Student: A methionine sits exposed on a helix of our target, a bacterial GAF domain-containing protein, with acidic residues nearby. How does the starting minibinder meet it?

The target sequence is: MRDYTDVEMQIAGVLDGEPNRTARLATVACLLSQAFDDFYWTGFYLVDPDKPTELVVGPYQGTLGCLRIPFGRGVCGIAAMDRETQVVEDVHAFPGHIACDAASQSEVVVPVFDEETLIGVLDVDSAQKGSFDQSDADALERIAAMIAI

The starting binder is: NVNAAVSILMLEWLRENLSPEDSQLLGQALHRVLQVRKRKRRRGESGEVSDADLRELFKGSEEDQVKYALIKRYMEKKREVRAAVEAAAARQ

A model of the two together, with the target as the first chain:
């Protein structure tokens, strides 16, 4: 079970007083990726305001993935459509999986809100199956809540 | 769980007890501390960050001296909070 206390405090401290949304997103992705060796891909997919049923890749750490994900497609698209966190033990068993990166085996995706508005999702992938549980989801939800402060 | 409760209480402590400037310095200090922990774990060690490690990390400028003091304050508070959370959980 991962302990997120130090990285949560790191993020909260570094972001304090920074109003720029891009800087906040990039910093979170960077610090989460640095905190855990098994975070193979860490980043955001953001709602495209010109096509509000699609996600576009935002700031991230890791290798090249999908640039766009429609709502309702893949783990990220379902998290966005349902506005609910998804914890996936095995991405290859997930209905409608989009294989953006062949090395990804498990995934947790949490929605990112500005008040009641969905602005995107925070997506974390591992190269190992069963890497994430509800305790990871809860911590990542607290971290995602820091984006739109 | 214990980790989540500690995180919530420590975030509250940070917001109630540190200025924005000190919060930013603590965040920067934690970045360096987490890098030491990561390197130790990759070597198969516990990842414990000792006072000697902290003194080496923050041995430089006046800003480093402030970061050292903030990290010591944070780690002591986190230890206190964790002990209280664990004691409360044991009484259930």
């Amino acid at each position: 079970m991962r302990d997120y206390t130090d990285v949560e405090m790191q993020i909260a401290g570094v972001l304090d007083g920074e109003p720029n949304r891009t800087a906040r997103l990039a910093t979170v992705a960077c610090l989460l990726s640095q905190a855990f060796d098994d975070f193979y891909w860490t980043g955001f997919y953001l709602v495209d305001p010109d096509k509000p049923t699609e996600l576009v890749v935002g700031p991230y750490q890791g290798t090249l993935g999908c640039l766009r994900i429609p709502f309702g497609r893949g783990v990220c698209g379902i998290a966005a459509m349902d506005r609910e966190t998804q914890v996936v033990e095995d991405v290859h068993a997930f209905p409608g999986h989009i294989a953006c990166d062949a090395a990804s085996q498990s995934e947790v995706v949490v929605p990112v809100f500005d008040e009641e508005t969905l602005i995107g999702v925070l997506d974390v992938d591992s190269a190992q199956k069963g890497s994430f549980d509800q305790s990871d989801a809860d911590a990542l939800e607290r971290i995602a809540a820091m984006i739109a402060i | 769980n214990v980790n989540a409760a500690v995180s919530i209480l420590m975030l509250e402590w940070l917001r109630e007890n540190l200025s924005p400037e000190d919060s930013q310095l603590l965040g920067q200090a934690l970045h360096r501390v987490l890098q030491v922990r990561k390197r130790k774990r990759r070597r198969g060690e516990s990842g414990e960050v000792s006072d000697a490690d902290l003194r080496e990390l923050f041995k430089g400028s006046e800003e480093d001296q402030v970061k050292y003091a903030l990290i010591k304050r944070y780690m002591e508070k986190k230890r206190e909070v964790r002990a209280a959370v664990e004691a409360a959980a044991a009484r259930q």

Tutor: Every structure and outcome here is a computed prediction, untested by experiment. That methionine, target M9, is covered by binder M10, L11 and L14 from helix 1, L30 from helix 2 and Y74 from helix 4. Around it, the binder's arginines and lysines pair with target D3, D6 and D37.

Student: What happens with the binder mutations S7→T and R42→K?

Tutor: The pair is predicted to be neutral, so the start remains the working design. In helix 1, S7 hydrogen-bonds to target T5 and E8; threonine still bonds to T5 but rests against E8 instead. In helix 2, lysine drops the salt bridge that R42 makes with target D37, at no apparent cost.

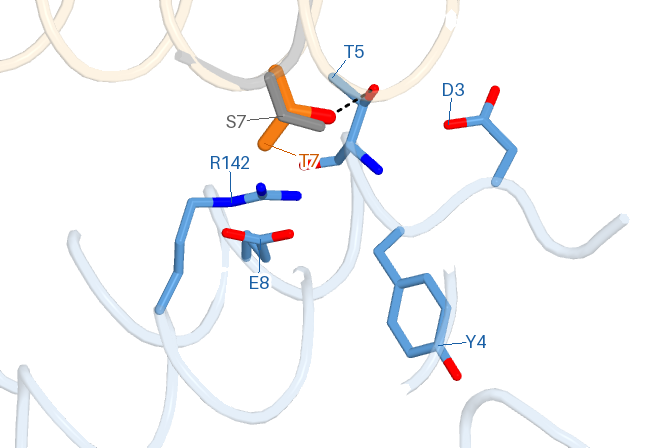
S7→T, with the old side chain gray, the new one orange, and target residues including T5, E8 and R142 blue. Throughout, dashed lines are the polar contacts of just the one model drawn; a bond that most other predictions lack is treated as absent in the text.

Student: And I8→T with K38→L?

Tutor: This variant ranks far worse and is set aside. Binder I8 only grazes target R142, and threonine makes no lasting contact. K38, in helix 2, bonds to the backbone of target Q34 and pairs with D37. Leucine merely leans on D37, and binder R42 loses its bridge too. Leaving that acid unpaired may be the cost, though neither mutation is tested alone.

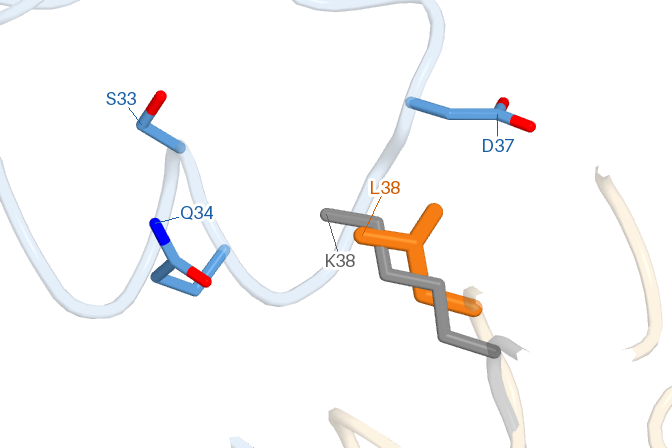
K38→L beside target S33, Q34 and D37.

Student: What about S7→L alone?

Tutor: It is predicted to be strongly deleterious. Leucine touches target T5, E8, M9 and R142, but cannot make serine's hydrogen bonds, and binder M10 loses contact with T5. The position seems to suit a small hydroxyl side chain better than hydrophobic bulk.

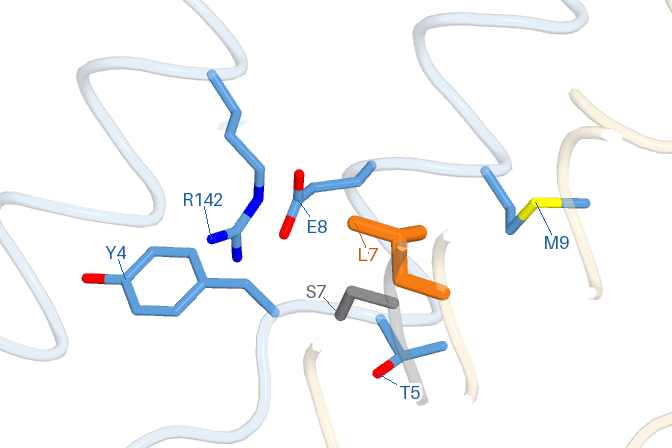
S7→L among target T5, E8, M9 and R142.

Student: How do V6→T and G27→N fare?

Tutor: They underperform badly in silico. In the working design, V6 brushes target T5, and G27 in helix 2 lies just against target Q10 and V14. The variant cannot be placed reliably, so there are no new contacts to read. Perhaps asparagine crowds a close approach that glycine allows, but V6→T could contribute.

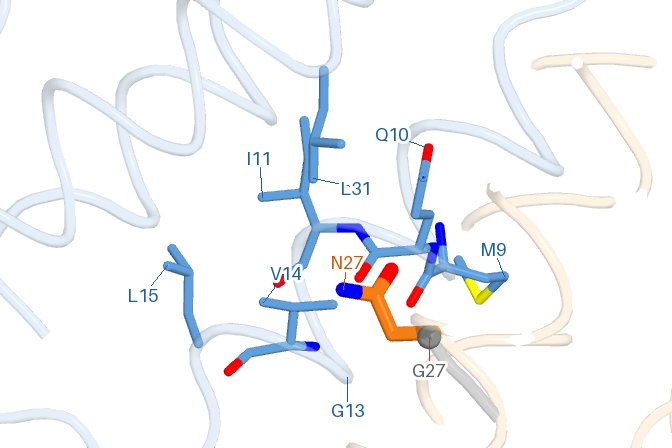
G27→N, overlaid on the earlier design's pose, near target Q10, G13 and V14.

Student: What does A4→D do?

Tutor: It ranks better, and this variant becomes the working design. Alanine, early in helix 1, hardly reaches target R142, whereas aspartate lies against it and forms a salt bridge. Binder W13 also picks up target M9. The new carboxylate sits close to target D138, but attraction to the arginine presumably outweighs that repulsion.

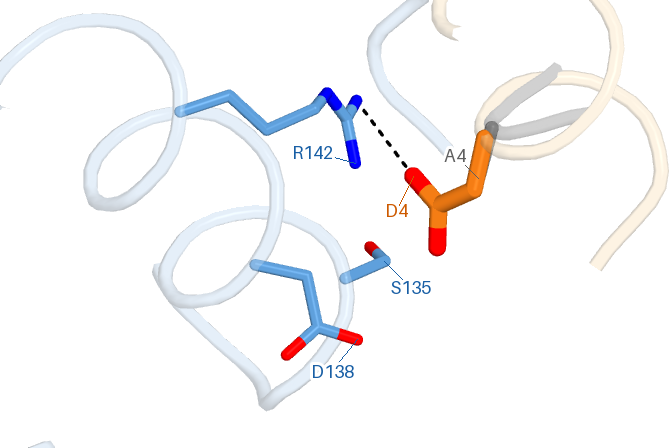
A4→D with target S135, D138 and R142.

Student: And L14→M together with P20→S?

Tutor: The pair is predicted to be beneficial, and both join D4 in the working design. In helix 1, L14 touches target M9; the longer, flexible methionine reaches A12 as well. In helix 2, proline only skims target D16, while serine's hydroxyl hydrogen-bonds to it. Binder W13 lets go of M9. Either mutation, or both, could account for the gain.

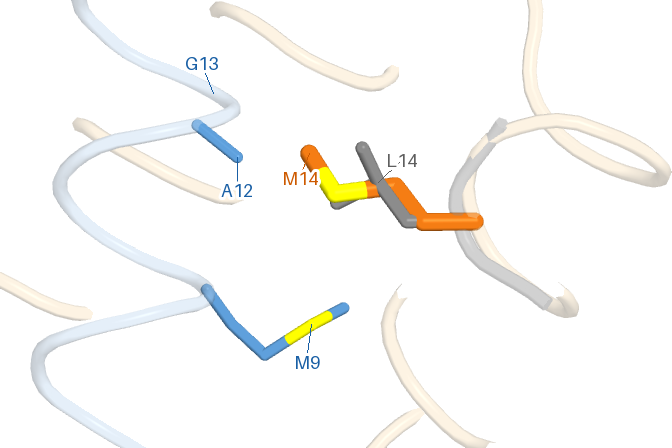
L14→M beside target M9, A12 and G13.

Student: What comes of S7→T with E63→R?

Tutor: The variant ranks about level with the working design, which stays. Threonine again keeps a hydrogen bond to target T5 and trades the one to E8 for packing. Binder position 63, in helix 4, has no stable contact with the target with either charge.

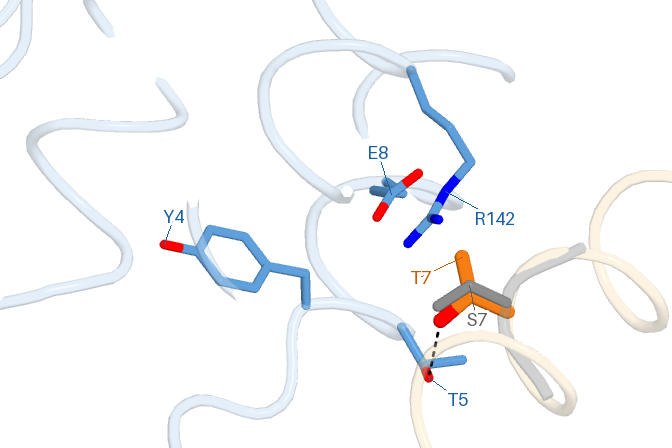
S7→T near target Y4, T5, E8 and R142.

Student: And S7→Y with R82→G?

Tutor: That variant is inferior by the score. Tyrosine spreads over target E8, M9, R142 and M146 without replacing serine's hydrogen bonds, and binder D4 no longer packs against R142. In helix 4, glycine removes the salt bridge from R82 to target D3 and may loosen the helix. The blame cannot be divided between them.

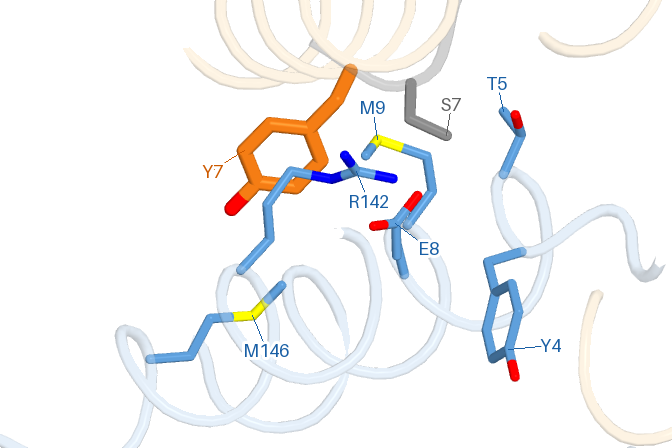
S7→Y among target E8, M9, R142 and M146.

Student: How about Q24→R and R37→K?

Tutor: They are predicted to be harmless, but bring no gain and are not kept. Both sit in helix 2. Arginine retains glutamine's hydrogen bond to the backbone of target D16 and adds packing there, without forming a salt bridge. Lysine preserves the bridge from position 37 to target D6, suggesting that either positive side chain serves.

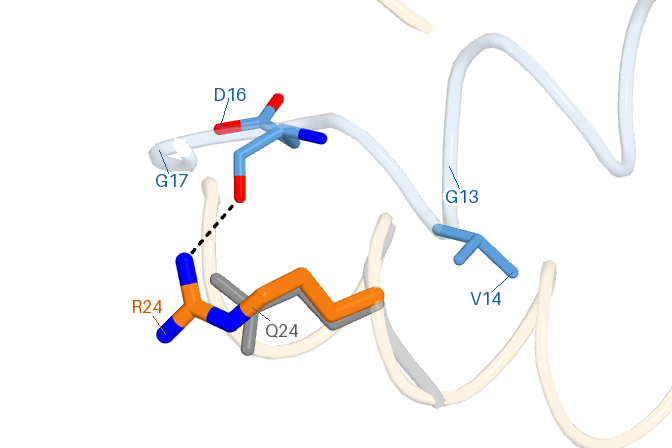
Q24→R beside target G13, V14, D16 and G17.

Student: What about S7→T with R32→A?

Tutor: The ranking hardly moves, and the working design stands. Threonine behaves as before at target T5 and E8, and binder position 32, in helix 2, makes no persistent contact as arginine or alanine. Binder K38 loses its bridge to target D37 while R42 keeps its own, so one partner for that acid may suffice.

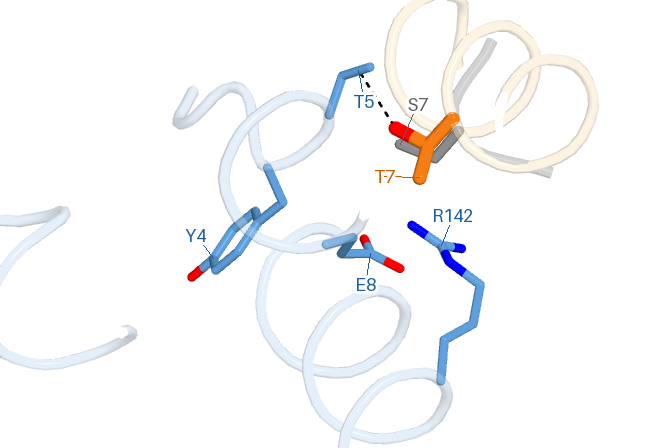
S7→T with target Y4, T5, E8 and R142.

Student: And S7→T by itself?

Tutor: It is predicted to be neutral, so serine stays. The hydrogen bond to target T5 survives, and the one to E8 gives way to packing. Binder W13, M14 and S23 gain contacts with target M9, G13 and D16 respectively, which shows that extra contacts need not improve a design.

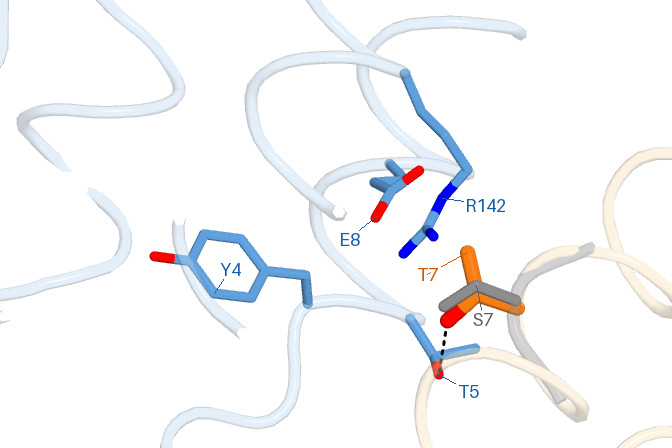
S7→T alongside target Y4, T5, E8 and R142.

Student: What does Q24→R do alone?

Tutor: It neither outperforms nor underperforms the working design in silico. Arginine bonds to the backbone of target D16, as glutamine does, and also lies against that residue. With no salt bridge forming, the added charge seems to go unused.

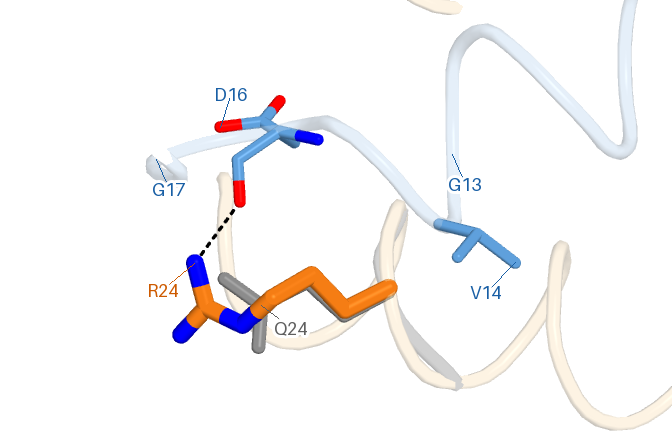
Q24→R near target G13, V14, D16 and G17.

Student: And R32→A alone?

Tutor: This ranks about the same and is not carried forward. Neither side chain holds a contact with the target, which probably explains the tolerance.

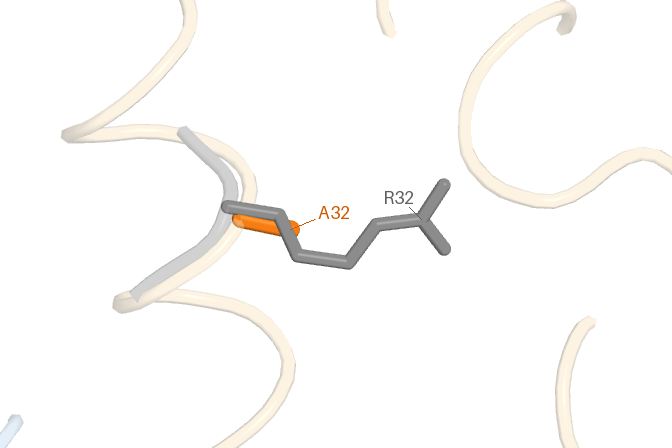
R32→A, with no target residue near enough to be drawn.

Student: How do L30→F and K38→P turn out?

Tutor: Together they are predicted to be very harmful. Binder L30 covers target M9 and Q10, whereas phenylalanine leaves M9 and lies on D6 and Q10. Proline loses the bonds from K38 to target Q34 and D37. Binder H31, R37 and R42 also lose their links to target Q10, D6 and D37. Such losses along helix 2 would fit a distortion by proline, although the bulky ring may share responsibility.

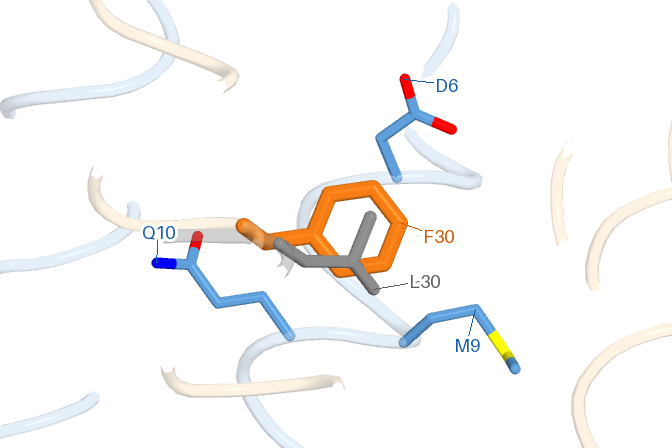
L30→F beside target D6, M9 and Q10.

Student: What about L11→M with S20→W?

Tutor: The variant ranks worse and is dropped. In helix 1, methionine keeps leucine's contacts with target M9 and M146 and adds A12. Tryptophan exchanges serine's bond to the side chain of target D16 for one to its backbone, and rests on D16 and G17. The contacts do not clearly explain the decline; a large ring may suit this polar loop poorly, but neither mutation is isolated.

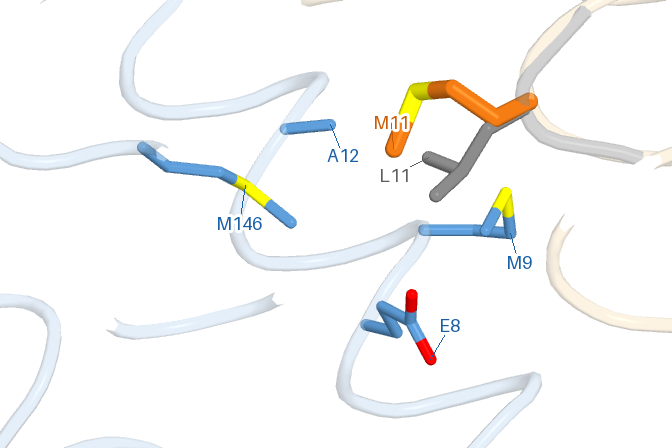
L11→M among target E8, M9, A12 and M146.

Student: Which design is best overall?

Tutor: The one carrying A4→D, L14→M and P20→S. It ranks far better than the start, and its interface is predicted with confidence.

Its sequence is: NVNDAVSILMLEWMRENLSSEDSQLLGQALHRVLQVRKRKRRRGESGEVSDADLRELFKGSEEDQVKYALIKRYMEKKREVRAAVEAAAARQ

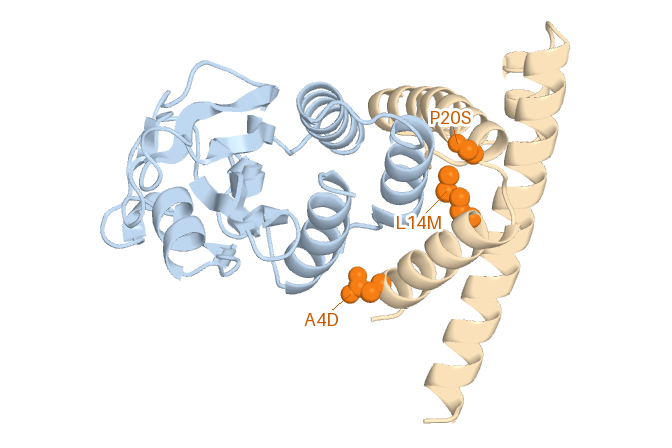
The final complex, with the target pale blue, the binder pale orange and the side chains that differ from the start as orange spheres.

Student: So what does this target want from a binder?

Tutor: The predictions favor a hydrophobic cover over target M9, supplied by binder M10, L11, M14, L30 and Y74, with complementary charges around it. Binder R37 and K78 meet target D6, R82 meets D3, and K38 and R42 meet D37, where keeping at least one bridge appears to matter. An acid at binder position 4, facing target R142, is the only gain traced to a single mutation. Methionine at 14 and serine at 20, reaching target A12 and D16, are favored as a pair.

At binder position 7, the models prefer serine or threonine, small and able to hydrogen-bond to target T5, and disfavor bulk. Positions 24, 32 and 63 tolerate the changes tried. On less certain evidence from paired mutations, the predictions also favor keeping glycine at 27 and leucine at 30, and avoiding tryptophan at 20, leucine or proline at 38, and glycine at 82.